The target is an antitoxin Xre/MbcA/ParS toxin-binding domain-containing protein from an unclassified Synechococcus.

Target sequence: MPSPLQWHEAPLAVRMDLLRRGVPANWLRQSEQAMTLTRSSLCNLLGLKVSTVNRKLLKRCLLNPDESERLMGLQHLIGQVEAVVRDCGDGSRFDAGRWLADWLQRPNRALGGDLPAEFMDTAVGREQVGRLIGAQRSGSYM

Starting minibinder: SERIKERLDKLLEKLYEEMEKVQVAFVTEYFKVTIAIYKSEDEEEKEELSEFKKKSEKAYEEYQRAMEKLMDILEELLEELD

The predicted pose of the binder on its target:
Amino acid sequence: MPSPLQWHEAPLAVRMDLLRRGVPANWLRQSEQAMTLTRSSLCNLLGLKVSTVNRKLLKRCLLNPDESERLMGLQHLIGQVEAVVRDCGDGSRFDAGRWLADWLQRPNRALGGDLPAEFMDTAVGREQVGRLIGAQRSGSYM
Amino acid sequence: SERIKERLDKLLEKLYEEMEKVQVAFVTEYFKVTIAIYKSEDEEEKEELSEFKKKSEKAYEEYQRAMEKLMDILEELLEELD
């Protein structure tokens, strides 16, 4: 799987080309490890059916475009966190995946006290989460 | 009979594992080649990389079809042992 930063910084046209074809279901296992999440928790976060994911992992299938966009949308957000930390000059030891997993579970004032995790199951919701991460850069980091 | 069934199950599992390795490698390299096409400022290089990408896709599809046929045969053999 491309690193979060590689995916985040890849041209939009390149990302679209791969998503339209589908990404390996195996890449979901790498996100589980990066975020220290169970498969059930990761699927629930992204609005994926665990049974569908388990079948595709067993059969070594590609995710379909919608499933691929959900997984790689998460990868994009982790890459955004990495980019922010890199720009602060000390990102080489920062665990962006684990930080994001924790941060998604914290009530957020810009969401009226809702958890950012509740927004991760739709493309528009992930886009809003991305804006919130970007806003961290203009204020105090964290 | 149960010994043969167990060995066929292990073979099938191993073949799925190897197919997954090839798939992950192919998709990873496909992504890298697509970036190279996008970033190139040389039209001749873009055409060469695009042709390589097409040929690699076709070769991968042929590999996938051959592996699916093999897996189907092995699964039928397992069913016959039931």
């Amino acid at each position: 799987m491309p690193s979060p930063l590689q995916w985040h910084e890849a041209p939009l046209a390149v990302r679209m080309d791969l998503l339209r074809r589908g990404v390996p279901a195996n890449w979901l296992r790498q996100s589980e490890q990066a975020m220290t999440l169970t498969r059930s928790s990761l699927c629930n976060l992204l609005g994926l059916k665990v049974s569908t994911v388990n079948r595709k992992l067993l059969k070594r299938c590609l995710l379909n475009p919608d499933e691929s966009e959900r997984l790689m949308g998460l990868q994009h957000l982790i890459g955004q966190v990495e980019a922010v930390v890199r720009d602060c000059g000390d990102g080489s030891r920062f665990d962006a995946g684990r930080w994001l997993a924790d941060w998604l579970q914290r009530p957020n004032r810009a969401l009226g006290g809702d958890l950012p995790a509740e927004f991760m199951d739709t493309a528009v919701g992930r886009e809003q989460v991305g804006r919130l991460i970007g806003a961290q850069r203009s204020g105090s980091y964290m | 009979s149960e010994r043969i069934k167990e060995r066929l199950d292990k073979l099938l599992e191993k073949l799925y594992e190897e197919m997954e390795k090839v798939q992950v490698a192919f998709v990873t390299e496909y992504f890298k080649v697509t970036i190279a096409i996008y970033k190139s400022e040389d039209e001749e290089e873009k055409e060469e990389l695009s042709e390589f990408k097409k040929k690699s896709e076709k070769a991968y599809e042929e590999y996938q079809r051959a592996m699916e046929k093999l897996m189907d045969i092995l699964e039928e053999l397992l069913e016959e042992l039931d």

All the structures and binding outcomes below came from computation, and none was measured in an experiment.

The first design combined E20S and V27A in the binder's first helix and was predicted to be strongly deleterious. E20 had made a salt bridge with target R60 and a hydrogen bond to target N26, while V27 had rested against the target's L18, P24 and W27. Serine has neither the charge nor the reach of glutamate, and alanine offers less nonpolar surface than valine. The complex could not be modelled reliably, and neither replacement could be blamed individually, so the starting sequence remained the current lead.

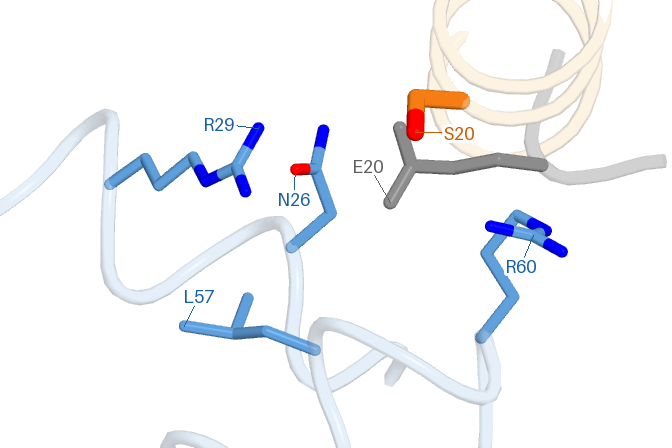
E20S near target N26, R29, L57 and R60, with the old side chain gray, the new one orange and the target's residues blue. These views use one predicted model apiece and draw its polar contacts as dashes; the discussion ignores those that don't recur across predictions.

Y16V in the first helix, with K53R in the second, was predicted to be very harmful. Y16 had lain against target R60, and K53 had formed a salt bridge with target D17. Valine may have been too short to stand in for the ring, while arginine keeps lysine's charge but changes its shape. With no trustworthy binding mode to inspect, these explanations remained guesses.

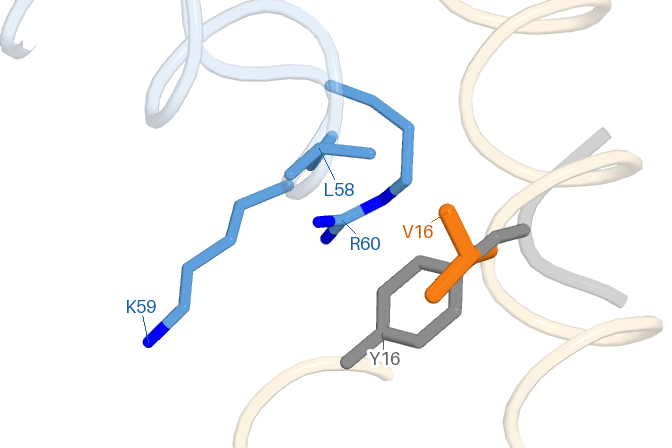
Y16V with target L58, K59 and R60.

Next came E20A with V27M, a pair predicted to be harmful. Alanine could make neither of E20's polar interactions with target N26 and R60, and methionine brought a longer chain to the spot beside target L18, P24 and W27. Either could have mattered, as the binder's placement was again uncertain.

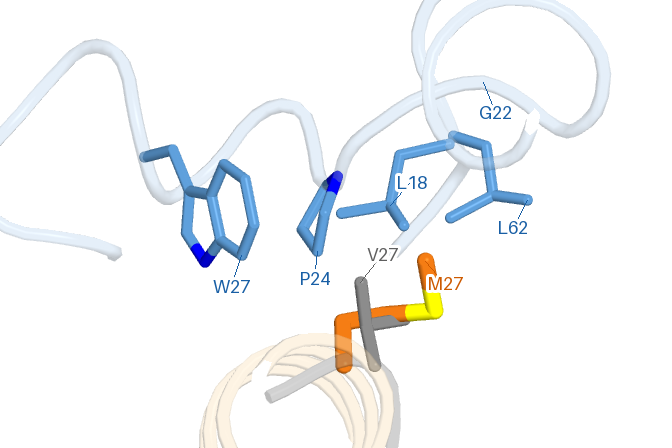
V27M among target L18, G22, P24, W27 and L62.

The prediction for E20D, V27L and T28L together was strongly deleterious. Aspartate kept the negative charge that had paired with target R60, but on a shorter arm. The leucines added bulk at position 27 and at position 28, where threonine had only grazed target W27. Lost reach and crowding were both plausible, but no dependable complex emerged to distinguish them.

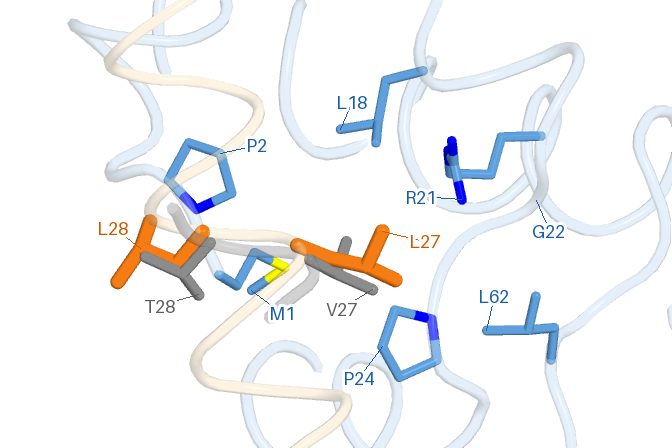
V27L and T28L with target M1, P2, L18, R21, G22, P24 and L62.

A design carrying E20Y, Y30W and F31I was predicted to be very harmful. Besides removing the acid that faced target R60, it altered Y30, which had hydrogen-bonded to target D17 and leaned on L18 and R21. It also removed the F31 ring from a largely nonpolar patch formed by target P2, W7, A10, V14 and L18. Isoleucine might cover that patch less well, but the modelling gave no clear arrangement, and the damage could not be assigned.

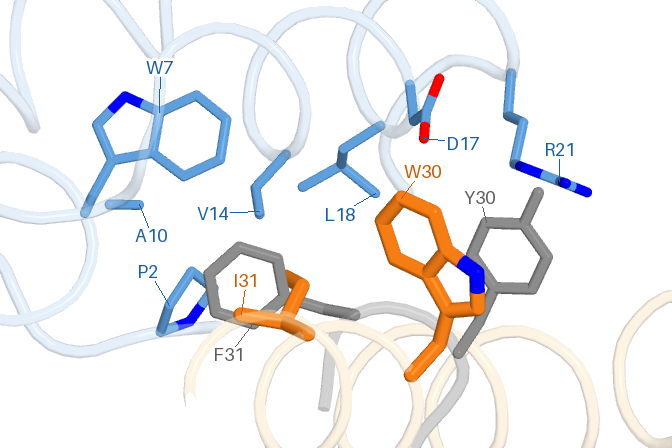
F31I and Y30W beside target P2, W7, A10, V14, D17, L18 and R21.

Q23N with Y30H, both in the first helix, was predicted to be beneficial. N23 kept glutamine's hydrogen bond to the backbone of target R60 and its contact with L62, but no longer reached P24. H30 kept the hydrogen bond to target D17 while giving up tyrosine's packing against D17, L18 and R21. Elsewhere, binder Y16 left target R60, the hydrogen bond from E20 to target N26 disappeared, and binder E57 came close to the like-charged target D17. Smaller side chains that preserved the hydrogen bonds may have let the helix sit more comfortably, though the contacts alone did not explain the gain. This design became the current lead.

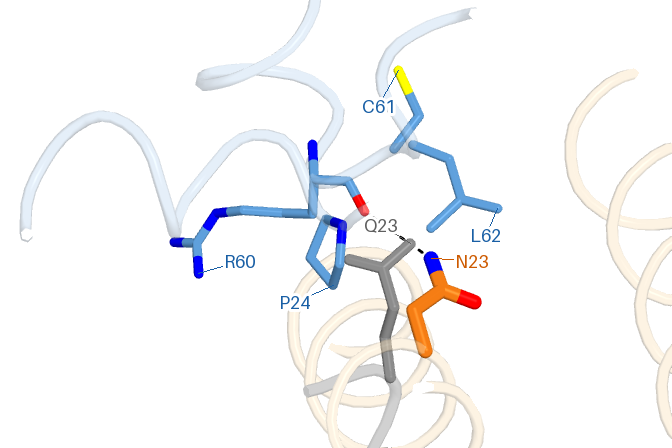
Q23N with target P24, R60, C61 and L62.

In the second helix, Y60W, E61F and E75D were jointly predicted to be deleterious. W60 settled against target L62, which tyrosine had only brushed, and D75 formed a salt bridge with target K59. However, F61 made no lasting contact where glutamate had paired with target R21. Binder F26 also lost its packing against R21, and F31 left target L18. Those losses may have outweighed the additions, which included a hydrogen bond from H30 to target R21.

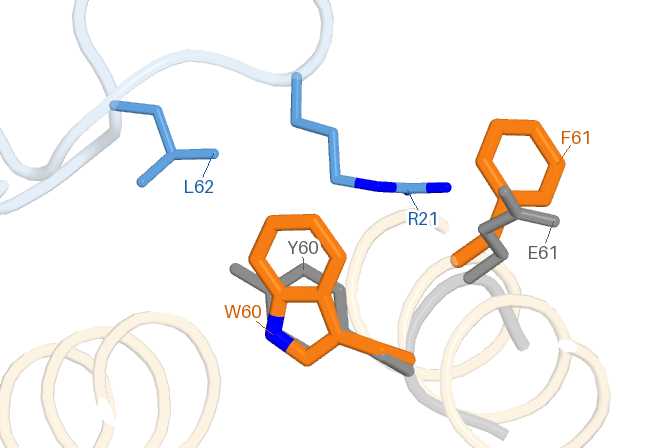
Y60W and E61F near target R21 and L62.

Pairing E20K with K53R was predicted to be severely harmful. Lysine put a positive charge where glutamate had attracted target R60, so repulsion was a reasonable suspect. Arginine could in principle still pair with target D17, but no credible complex was available to check. K53R had now appeared in two poor designs without being tested alone.

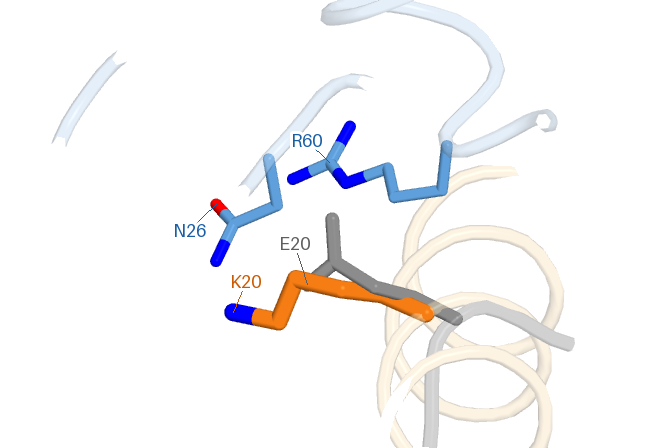
E20K with target N26 and R60.

T28M alone was predicted to be helpful. Threonine had been at the very edge of target W27, whereas methionine lay against it and extended to M1 and P2 at the target's N-terminus. Binder Y16 and M19 also gained contact with target R60. A long, flexible, nonpolar chain apparently covered surface that threonine could not reach. Leucine had been tried here only alongside other replacements, so that result did not argue against a nonpolar residue. M28 joined the current lead.

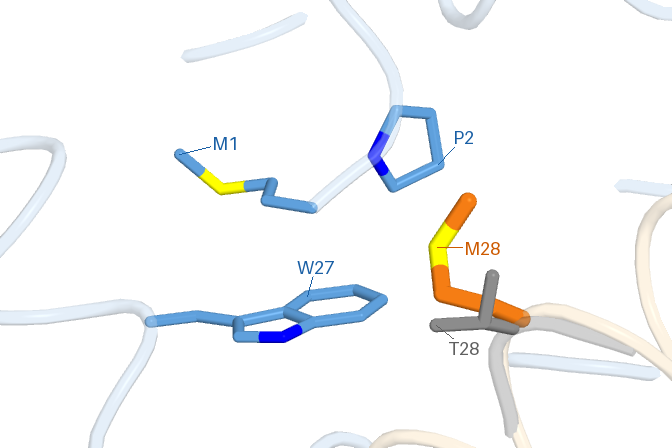
T28M with target M1, P2 and W27.

Further along the first helix, T34K was predicted to be deleterious. Lysine retained threonine's contact with target V14 and added a salt bridge to target D17. Meanwhile, binder K53 lost its own bridge to D17, and N23 lost its hydrogen bond to the backbone of target R60. The new lysine seemed to compete for an acid that already had a partner, so the design traded one bridge for another and disturbed other contacts.

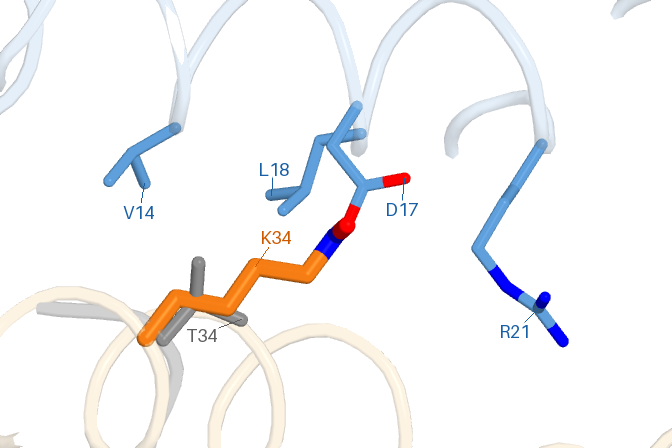
T34K near target V14, D17, L18 and R21.

For F26N, the predicted effect was strongly harmful. This first-helix phenylalanine had made only marginal contact with target R21, and with asparagine there the binder could not be placed with any certainty. So little contact did not explain so large a loss. The ring may have supported the binder's own fold, a job poorly suited to a small polar residue that is also a weak helix former.

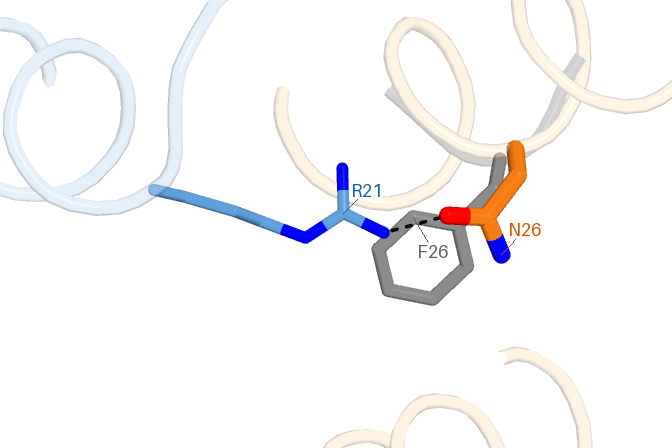
F26N beside target R21.

The single replacement V24N was predicted to be beneficial. Valine had rested against target P24, while asparagine made a hydrogen bond to target W27. Although tryptophan is mostly nonpolar, its ring NH can donate a hydrogen bond, and this spot apparently suited a small polar partner better than a purely nonpolar one. N24 was carried into the current lead.

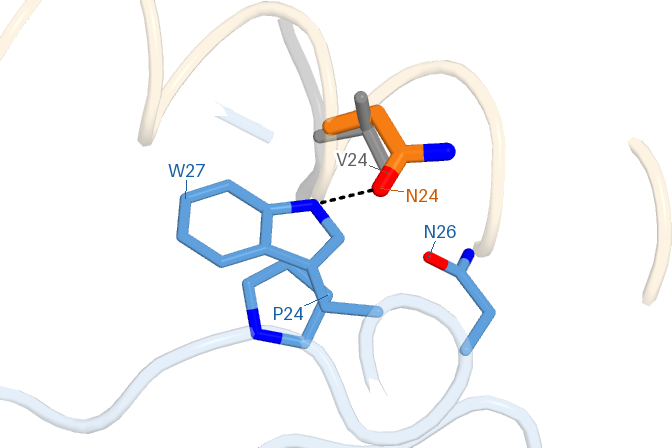
V24N with target P24, N26 and W27.

M19R, V27A and I35L, all in the first helix, were predicted to be helpful as a set. Methionine had only skimmed target K59 and R60, but arginine hydrogen-bonded to the backbone of both. Backbone carbonyls can accept such bonds even when their own side chains are positive. A27 kept contact with target P24 and W27 but lost L18, as did binder F31, and L35 added target P11 to the existing contact with V14. Binder N23 and N24 both came against target P24, perhaps because alanine allowed a closer approach.

No single replacement could take the credit, and all three entered the current lead. V27A was evidently tolerable in this setting, which cast more suspicion on E20S in the first design, although the surrounding sequence had changed.

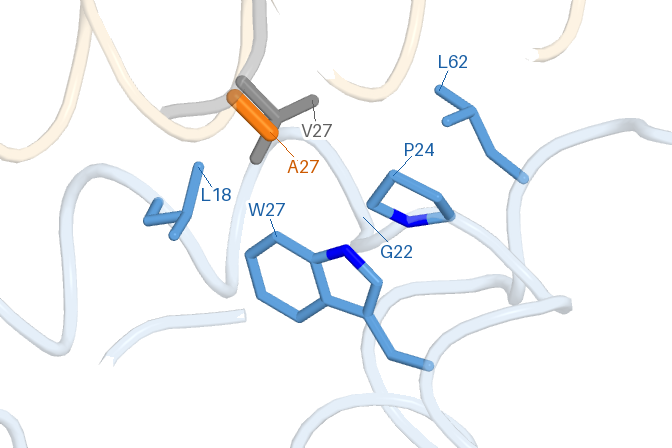
V27A among target L18, G22, P24, W27 and L62.

Y16A with Y60L was predicted to be harmful. Binder Y16 had lain along target K59 and R60, whereas alanine scarcely reached R60. Leucine at binder position 60 lost tyrosine's light contact with target R21 and L62. R19 also lost its hydrogen bond to the backbone of target R60, and N24 left target P24. As with Y16V earlier, the result was consistent with a need for a large side chain at position 16, but neither design isolated it.

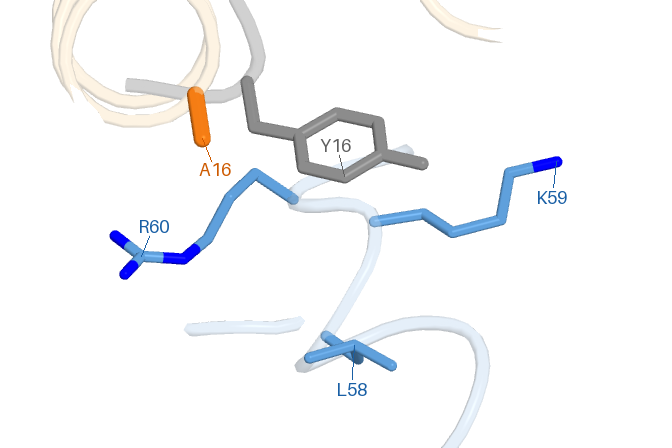
Y16A with target L58, K59 and R60.

R19K was predicted to be neutral. Lysine kept the hydrogen bond to the backbone of target K59 and rested against R60 instead of bonding to it. Binder Y16 gained a hydrogen bond to target K59 and F31 regained target L18, while N24 and H30 lost packing against target P24 and R21, respectively. These shifts appeared to balance, suggesting that either long, basic side chain could serve. The current lead kept arginine.

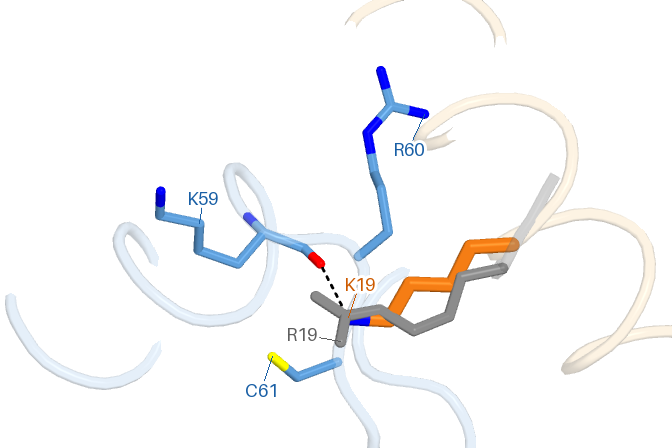
R19K with target K59, R60 and C61.

L11E was predicted to be harmless, with no benefit either. Neither side chain at this first-helix position made lasting contact with the target, which probably explained the indifference. A salt bridge appeared between binder E13 and target R60 without improving the outcome, and the replacement was not kept.

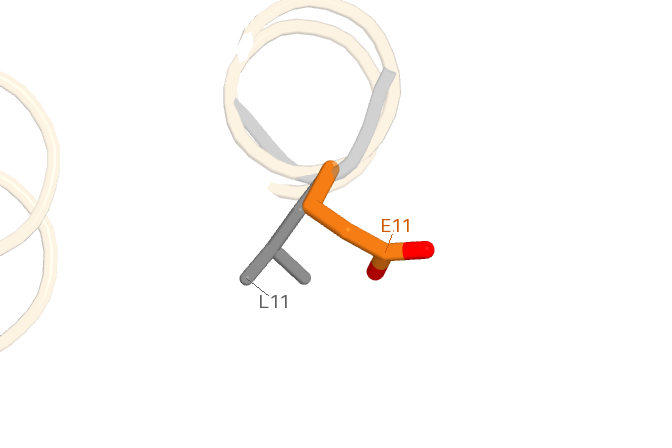
L11E, with no target residue close enough to be drawn.

The best design overall carried M19R, Q23N, V24N, V27A, T28M, Y30H and I35L. Its interface was modelled with confidence, and it was predicted to bind far better than the start.

Final sequence: SERIKERLDKLLEKLYEEREKVNNAFAMEHFKVTLAIYKSEDEEEKEELSEFKKKSEKAYEEYQRAMEKLMDILEELLEELD

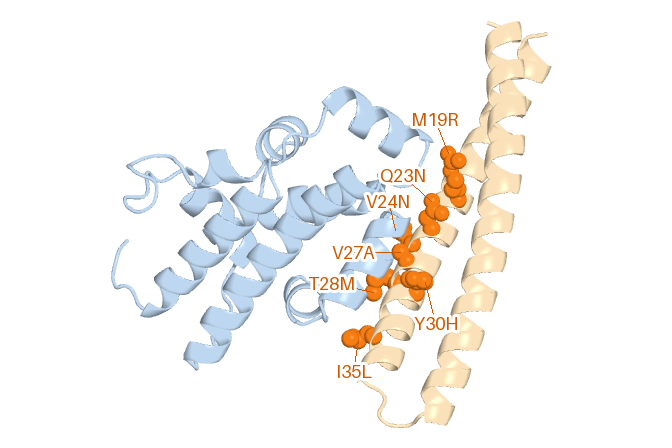
The whole final complex, with the target pale blue, the binder pale orange and the side chains that differ from the start as orange spheres.

The predictions favor a binder whose first helix carries most of the interface. Against the target's K59 and R60, they favor a large ring at binder position 16, a long, basic hydrogen-bond donor at 19 and glutamate at 20. Every design that replaced E20 fared worse, though each contained other replacements. The middle of the helix suits compact residues: asparagine at 23 beside target P24 and L62, asparagine at 24 bonding to target N26 and W27, alanine at 27, and histidine at 30 bonding to target D17. Nonpolar coverage comes from M28 on target M1, P2 and W27, from F31 on target P2, W7, A10 and V14, and from L35 and Y38 around target V14. The second helix supplies complementary charges, with K53 facing target D17, E57 and E61 facing target R21, and E75 facing target K59.

The clearest things to avoid, according to these predictions, are a lysine at binder position 34 that competes for target D17 and an asparagine in place of F26, however little that ring touches the target. With less certainty, they also discourage shrinking Y16, enlarging position 27, and giving up the acids at 20 and 61.